A binder for this HPt domain-containing protein from Flavobacteriales faces a chemical problem: the site is a mostly helical surface where oily phenylalanine, leucine and isoleucine side chains lie among acidic and polar ones. A nanobody has to cover the greasy parts closely without stranding charges away from water.

Target sequence: MEMHPRFDQYDAIFGDDPQAYQEFLEALEATLIKSKRNLLEAAAAQDWNVISATRHSLKPTMTLLGAEPVNDLLHQWRPSMSALDPSALDAMLSLVLDAIADKKAKTA

Starting nanobody: EVQLVESGGGLVQAGGSLRLFCAASGFTLSDGATAWLRQAPGKRREWVALIDPGGFPLYADSVKDRFTISRDNAKNTVSLQMNSLKPEDTAIYFCARPIGPRRALWGQGTQVTVSS

Folding the sequences together gives this model.
């Protein structure tokens, strides 16, 4: 169950520009916080349109970060599934957000 | 042989618009993130916008609502539409794209000059 988000593609772009990296990581963090909130609210409301749209927009970013367990979990968030696990999603996205916060601290 | 080439820079009056292009050859842009950065004389290079492989854009606060990043997969280009330009936007604009761990390909840059 260990997930270790990777930043190597962003390091390649921003590694020599710590202030630029900070600004980017803050924007990424803000976007993921909003997506997590939207997914948890949509799961509670069974709003499958919001779930599908947010899953679609997150998938490439999670792939870039190496956070494939998030994509695997969200693949199962469909009307045909008998149980959603919002606590697992919250925990997984919180780990990604923690990794971003750690990365911000290391690039400061 | 892999290359990124920026184009579309020029001189424009404040309030005007320009569209920059970042064209890739030898690889597919949509397999990774593409970013625009800029550097004004005497200033640090700063991030402007990024588009992820799924086409999702992120923007620096200073350009939000004025600039739009987009990707044309058929032409293998990323573009930056810049509206409501200000003299503070004067800079050399670079596109950058990762090509491996800790390695990015950069264009040579295109100059944007915004006169008051």
């Amino acid at each position: 169950m260990e997930m270790h988000p990777r930043f190597d593609q962003y390091d390649a772009i921003f590694g020599d520009d710590p202030q630029a990296y900070q600004e980017f990581l803050e924007a990424l963090e803000a976007t993921l916080i909003k997506s997590k909130r939207n997914l948890l609210e949509a799961a509670a409301a069974q709003d499958w349109n919001v779930i599908s749209a947010t899953r679609h927009s997150l998938k490439p970013t999670m792939t870039l970060l190496g956070a494939e367990p998030v994509n695997d979990l969200l693949h199962q968030w469909r009307p045909s599934m008998s149980a959603l696990d919002p606590s697992a999603l919250d925990a997984m996205l919180s780990l990604v957000l923690d990794a971003i916060a750690d990365k911000k601290a290391k690039t400061a | 042989e892999v290359q990124l080439v920026e184009s579309g820079g020029g001189l424009v009056q404040a309030g005007g618009s320009l569209r920059l292009f970042c064209a890739a050859s030898g690889f597919t842009l949509s397999d990774g993130a593409t970013a625009w950065l800029r550097q004004a004389p005497g200033k640090r290079r700063e991030w402007v916008a990024l588009i992820d492989p799924g086409g999702f854009p992120l923007y620096a606060d200073s350009v939000k609502d004025r600039f739009t990043i987009s990707r044309d997969n058929a032409k293998n280009t990323v573009s930056l539409q810049m509206n409501s330009l200000k003299p503070e936007d004067t800079a050399i604009y670079f596109c950058a794209r990762p090509i491996g761990p800790r390695r990015a390909l950069w264009g040579q840059g295109t100059q944007v000059t915004v006169s008051s």

Residues are numbered sequentially along each chain, not by an antibody scheme. Every structure and outcome here is computed, and nothing has been measured. Each candidate carries substitutions in the nanobody and is compared with the template, the best design up to that point.

## Candidate 1: Ala33, Leu50, Ala104

In CDR2, Leu50 packs against target Phe14 and Phe24. Ala33 in CDR1 grazes target Gln9, Ile13 and Leu64, and Ala104 in CDR3 rests on target Ala12. What does Ala33→Met/Leu50→Val/Ala104→Phe do to complex formation?

Result: It is predicted to be strongly disfavoured. No reliable pose emerges. Valine may fit the aromatic patch poorly, or the larger residues may crowd their neighbours.

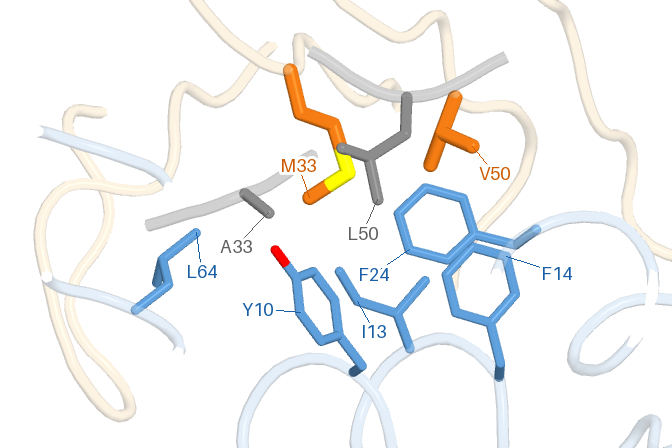
Leu50→Val and Ala33→Met near target Phe14, Phe24 and Ile13, with old side chains gray, new ones orange and target residues blue. Only one of the repeated predictions is pictured each time, with dashes for its possible hydrogen bonds; the description keeps to bonds found in a majority of the models.

## Candidate 2: Gly32, Gly100, Arg103

Gly32 in CDR1 only brushes target Gln9, as Gly100 and Arg103 in CDR3 do target Ala12. Does Gly32→Ala/Gly100→Ser/Arg103→Ser help or hurt?

Result: Neither, by prediction. The replacements stay just as peripheral, which probably explains the tolerance. Nanobody Arg44 gains a salt bridge to target Glu23, with no net benefit.

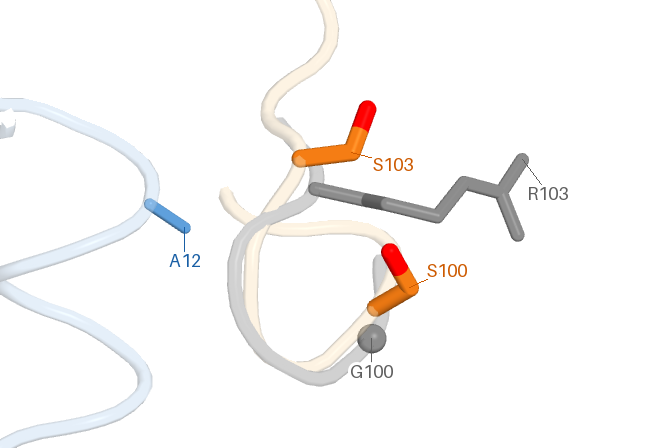
Gly100→Ser and Arg103→Ser beside target Ala12.

## Candidate 3: Gly32

Gly32 sits at the fringe, near target Gln9. Does Gly32→Phe leave binding better or worse?

Result: Neither; predicted binding looks about equal. The ring also only skims Gln9, apparently finding no pocket to fill.

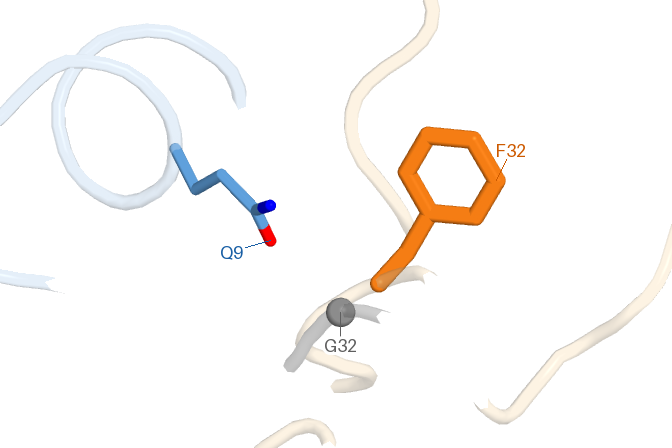
Gly32→Phe beside target Gln9.

## Candidate 4: Pro53, Phe56, Gly100

In CDR2, Pro53 lies on target Pro60 and Leu64, and Phe56 on target Thr31 and Ser57. Gly100 is marginally in touch with target Ala12. How would Pro53→Trp/Phe56→Ile/Gly100→Leu fare?

Result: Likely better than the template, which it replaces. Trp53 keeps the proline's partners and adds target Thr63, Ile56 retains only Ser57, and Leu100 stays peripheral. Broader coverage by tryptophan could contribute, but no substitution can be credited individually.

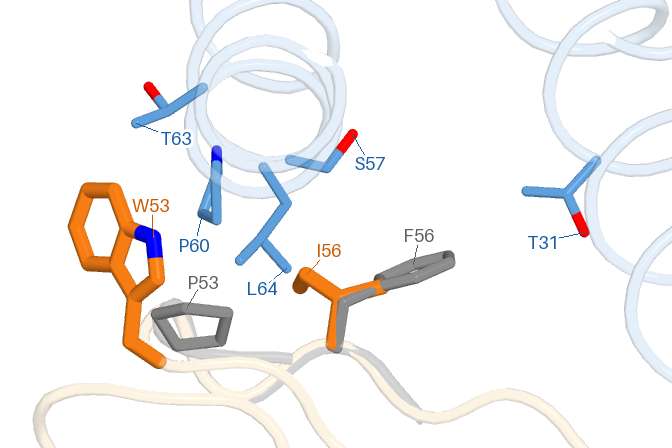
Pro53→Trp and Phe56→Ile with target Thr31, Ser57, Pro60, Thr63 and Leu64.

## Candidate 5: Ala33, Leu50, Arg97

Leu50 now contacts target Tyr10 as well as Phe14 and Phe24. Ala33 grazes target Gln9, Ile13 and Leu64, while Arg97 in CDR3 has no consistent partner. How does Ala33→Gln/Leu50→Ile/Arg97→Leu affect complex formation?

Result: It is predicted to be heavily disfavoured. The pose shifts, Ile50 misses Tyr10, Gln33 makes only glancing contacts, and framework Arg45 loses its salt bridge to target Asp17. A local misfit may be displacing the whole nanobody.

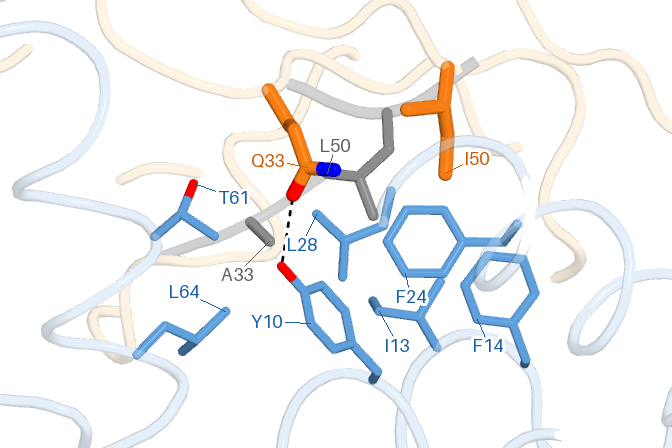
Leu50→Ile and Ala33→Gln among target Tyr10, Ile13, Phe14 and Phe24.

## Candidate 6: Leu58, Pro98, Arg102

Leu58 in CDR2 covers target Phe24, Leu28 and Thr31. In CDR3, Pro98 sits against target Gln9 and Ile13, and Arg102 skims target Asp8 and Ala12. Does Leu58→Phe/Pro98→Val/Arg102→Asn help or hurt?

Result: It hurts badly in the prediction. Phe58 adds target Ala27, Val98 keeps the proline's partners and Asn102 meets Asp8. However, framework Leu37 loses target Phe14, and the Arg45 salt bridge breaks. Extra bulk at 58 or a less rigid CDR3 might unseat the framework.

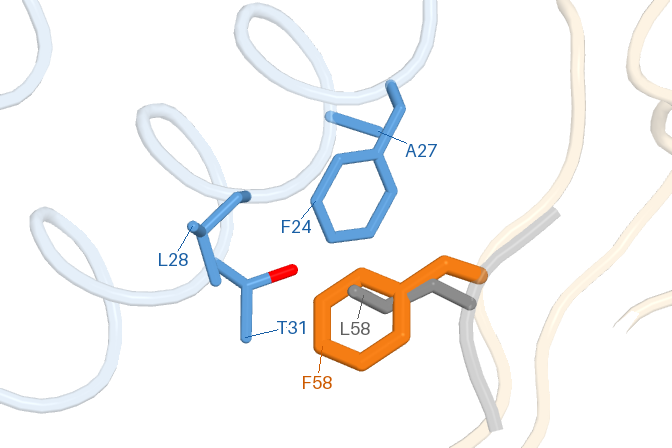
Leu58→Phe against target Phe24, Ala27, Leu28 and Thr31.

## Candidate 7: Gly54, Leu58, Pro98

Gly54 in CDR2 brushes target Pro60. Leu58 lies on target Phe24, Leu28 and Thr31, and Pro98 on target Gln9 and Ile13. Is binding better or worse with Gly54→Ala/Leu58→Asp/Pro98→Glu?

Result: Far worse, as modelled, with no dependable pose. Carboxylates are costly to strip of water, and these largely nonpolar patches probably offer little in return.

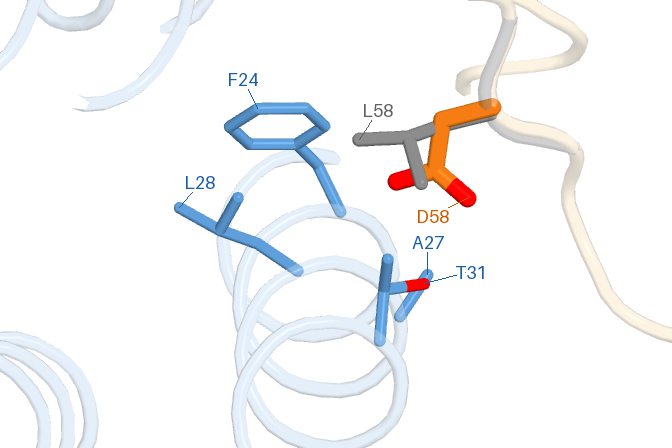
Leu58→Asp, laid onto the template's pose, with target Phe24, Ala27, Leu28 and Thr31.

## Candidate 8: Leu50, Ile56, Leu58

In CDR2, Leu50 meets target Tyr10, Phe14 and Phe24, Ile56 meets target Ser57, and Leu58 meets target Phe24, Leu28 and Thr31. How would Leu50→Ala/Ile56→Met/Leu58→Phe fare?

Result: Likely worse than the template. Met56 adds Thr31 and Phe58 keeps the leucine's partners, but Ala50 reaches only Phe24. A gap beside the target's aromatic rings is a plausible cause.

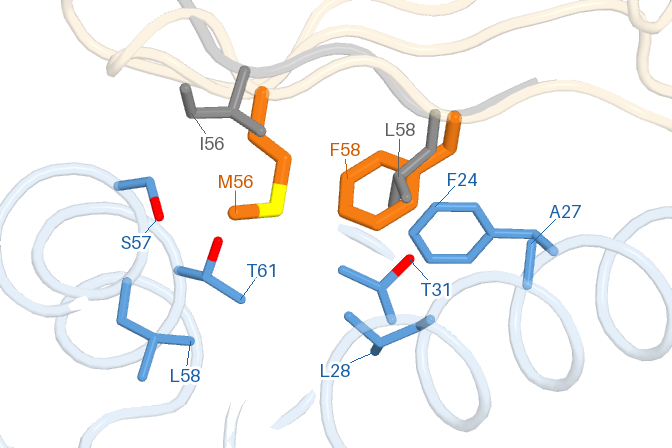
Leu58→Phe and Ile56→Met near target Phe24, Leu28, Thr31 and Ser57.

## Candidate 9: Ile56, Pro101, Arg103

Ile56 rests on target Ser57, while CDR3's Pro101 and Arg103 lightly touch target Asp8 and Ala12 respectively. What does Ile56→Leu/Pro101→Ile/Arg103→His mean for complex formation?

Result: It is predicted to be disfavoured. Leu56 trades Ser57 for target Thr31, Ile101 has no lasting contact and His103 remains marginal. Framework Arg44 also loses a hydrogen bond to target Gln19. These small changes single out no cause.

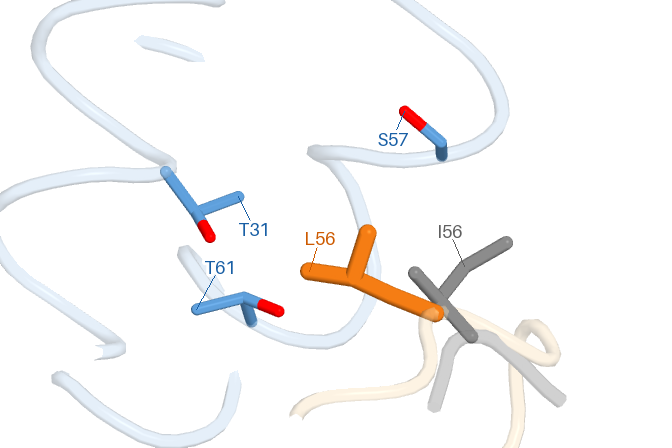
Ile56→Leu with target Thr31, Ser57 and Thr61.

## Candidate 10: Ala35, Tyr59, Pro98

Ala35 in CDR1 and Pro98 both press on target Ile13, with Pro98 also meeting target Gln9. Tyr59 in CDR2 grazes target Ala27. Does Ala35→Thr/Tyr59→Asn/Pro98→Asp help or hurt?

Result: It is predicted to hurt severely, and no convincing pose is found. Ile13 probably prefers nonpolar neighbours. Every replacement of Pro98 has accompanied a large drop, though always alongside other substitutions.

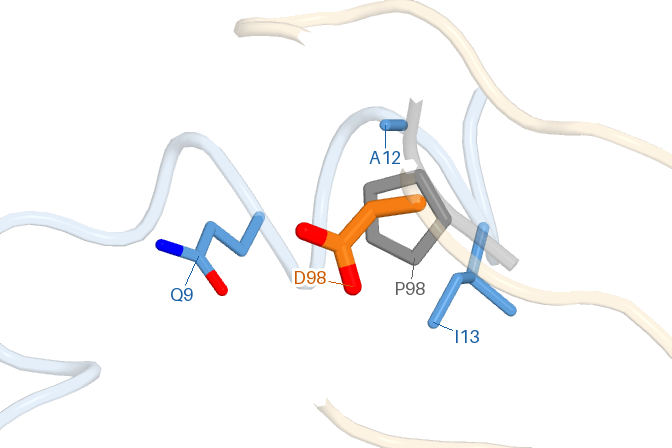
Pro98→Asp near target Gln9, Ala12 and Ile13.

## Candidate 11: Ala33, Leu50, Leu58

Ala33 skims target Gln9, Ile13 and Leu64. Leu50 and Leu58 share target Phe24, the former also touching Tyr10 and Phe14, the latter Leu28 and Thr31. Does Ala33→Phe/Leu50→Ile/Leu58→Ile leave binding better or worse?

Result: Worse, in the model. Phe33 packs against target Gln9, Tyr10, Ile13 and Leu64, but Ile50 loses Tyr10 and Ile58 swaps Thr31 for Ala27. Nanobody Ala35 comes off Ile13, and Leu37 moves there from Phe14. The new packing seems to come at the expense of the old.

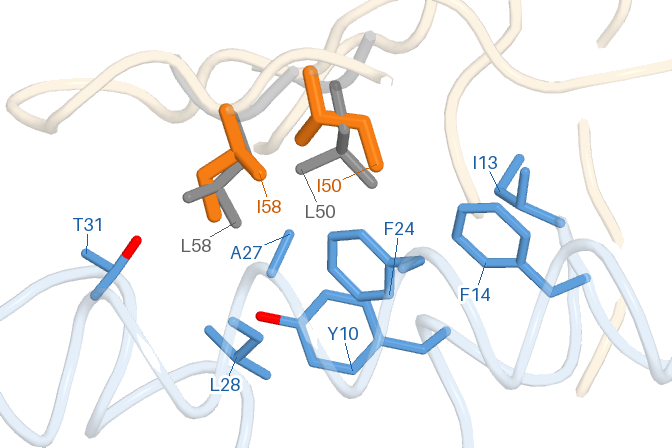
Leu58→Ile and Leu50→Ile with target Tyr10, Phe14, Phe24 and Leu28.

## Candidate 12: Leu50

Leu50 lies against target Tyr10, Phe14 and Phe24. How would the nanobody fare with its isomer, through Leu50→Ile alone?

Result: Likely far worse than the template, with no trustworthy pose. Isoleucine, like valine, branches next to the backbone, which probably puts bulk in the wrong place. This may explain part of the losses in candidates 1, 5 and 11, although the milder drop in 11 shows that context matters.

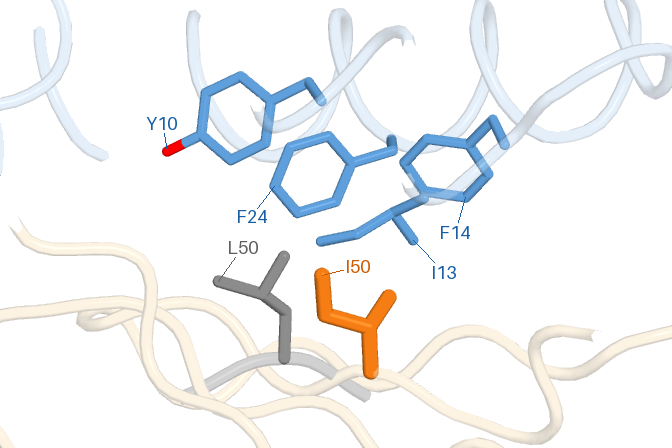
Leu50→Ile among target Tyr10, Ile13, Phe14 and Phe24.

## Candidate 13: Arg102

Arg102 makes only slight contact with target Asp8 and Ala12. What does Arg102→Ser do to complex formation?

Result: It is predicted to be essentially unaffected. Serine grazes the same residues. Despite the nearby acid, the positive charge apparently contributes little.

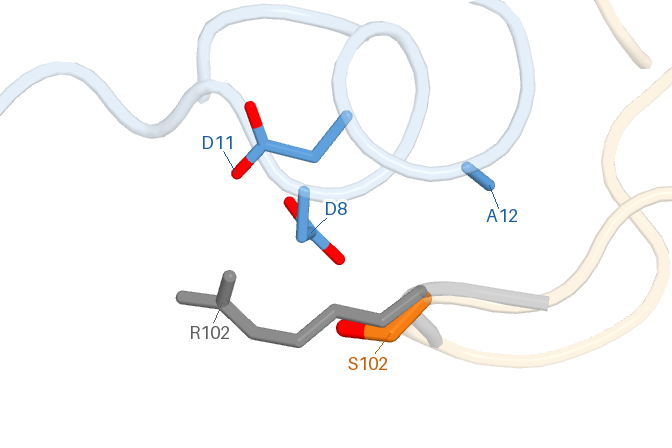
Arg102→Ser near target Asp8, Asp11 and Ala12.

## Candidate 14: Ala33, Trp53, Arg102

Trp53 spans target Pro60, Thr63 and Leu64. Ala33 brushes target Gln9, Ile13 and Leu64, and Arg102 target Asp8 and Ala12. Does Ala33→Glu/Trp53→Pro/Arg102→Asn help or hurt?

Result: It is predicted to help, and this becomes the template. Glu33 packs on target Tyr10, Ile13 and Leu64, perhaps through its methylene groups. Asn102 forms a backbone-to-backbone hydrogen bond with Asp8. The restored Pro53 holds just Leu64, so tryptophan is evidently dispensable here.

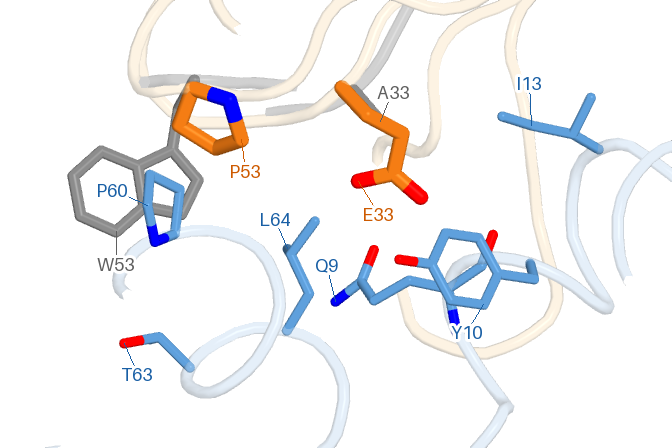
Ala33→Glu and Trp53→Pro with target Tyr10, Ile13, Pro60 and Leu64.

## Candidate 15: Gly32, Glu33, Asn102

Gly32 has no stable contact, Glu33 lies on target Tyr10, Ile13 and Leu64, and Asn102 bonds to the backbone of target Asp8. Is binding better or worse with Gly32→Ala/Glu33→Ser/Asn102→Gly?

Result: Neither; computed binding is about level, so the template stays. All the replacements touch the target only lightly. Since the packing and the hydrogen bond can go without evident cost, they do not readily explain the previous gain.

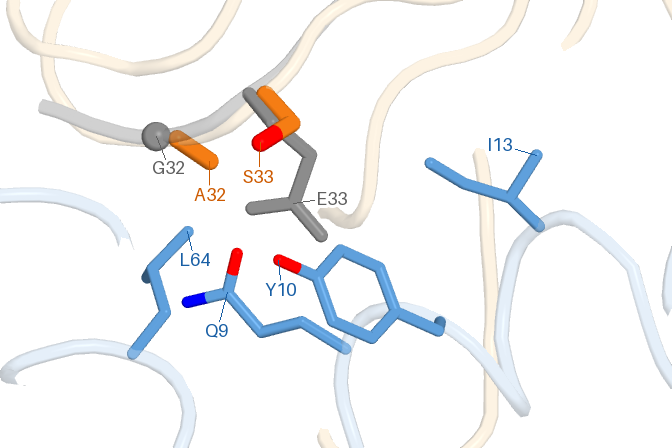
Glu33→Ser and Gly32→Ala near target Gln9, Tyr10, Ile13 and Leu64.

## Candidate 16: Leu50

In this template, Leu50 contacts target Phe14 and Phe24. How would Leu50→Tyr fare?

Result: Likely better than the template, and it is carried forward. Tyr50 packs against target Tyr10 and Phe24, giving up Phe14, while Glu33 lets go of Tyr10. A flat ring plausibly suits this aromatic cluster and, like leucine, avoids branching beside the backbone.

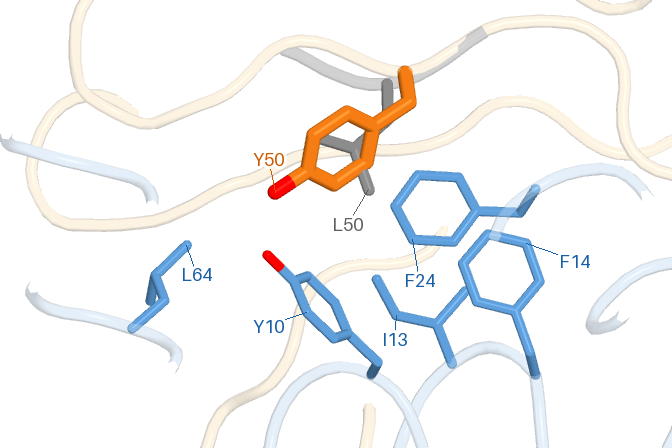
Leu50→Tyr among target Tyr10, Ile13, Phe14, Phe24 and Leu64.

## Candidate 17: Ala104

The methyl group of Ala104 sits by target Ala12. How does Ala104→Tyr affect complex formation?

Result: It is predicted to be strongly disfavoured, with no credible pose. There is probably no room for a ring against the target helix, which would also fit the drop with Phe104 in candidate 1.

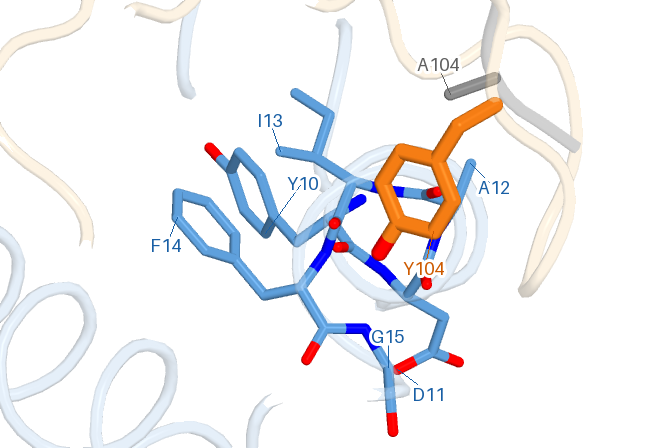
Ala104→Tyr, laid onto the template's pose, beside target Asp11, Ala12 and Ile13.

## What this target wants

The best design is candidate 16, which differs from the start by Ala33→Glu/Leu50→Tyr/Phe56→Ile/Gly100→Leu/Arg102→Asn. It is predicted to bind far better, with a confidently modelled interface.

Final nanobody: EVQLVESGGGLVQAGGSLRLFCAASGFTLSDGETAWLRQAPGKRREWVAYIDPGGIPLYADSVKDRFTISRDNAKNTVSLQMNSLKPEDTAIYFCARPILPNRALWGQGTQVTVSS

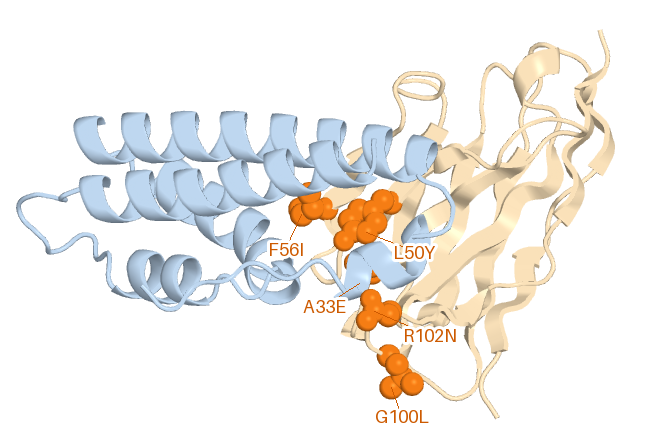
The final complex, with the target pale blue, the nanobody pale orange and side chains that differ from the start as orange spheres.

The predictions favour a hydrophobic centre, with nanobody Tyr50 on target Tyr10 and Phe24, and Leu58 on target Phe24, Ala27 and Leu28. Position 50 does best with tyrosine and accepts leucine, while small or beta-branched residues appear only in poorer designs. Nanobody Ala35 and Pro98 cover target Ile13, and Ala104 should stay small against target Ala12.

Several unvaried nanobody residues complete the interface. Framework Trp47 spreads from target Phe14 to Ala27, and Leu37 also meets Phe14. Arg45 pairs with target Asp17, while Arg44 and Asp52 hydrogen-bond to target Gln19 and Thr61 respectively.

Nanobody positions 32, 100, 102 and 103 look permissive, and 33 accepts glutamate or serine. The predictions argue most directly against isoleucine at 50 and a large ring at 104. Evidence from combined substitutions also favours keeping Leu58 and Pro98, and especially keeping acids out of those positions.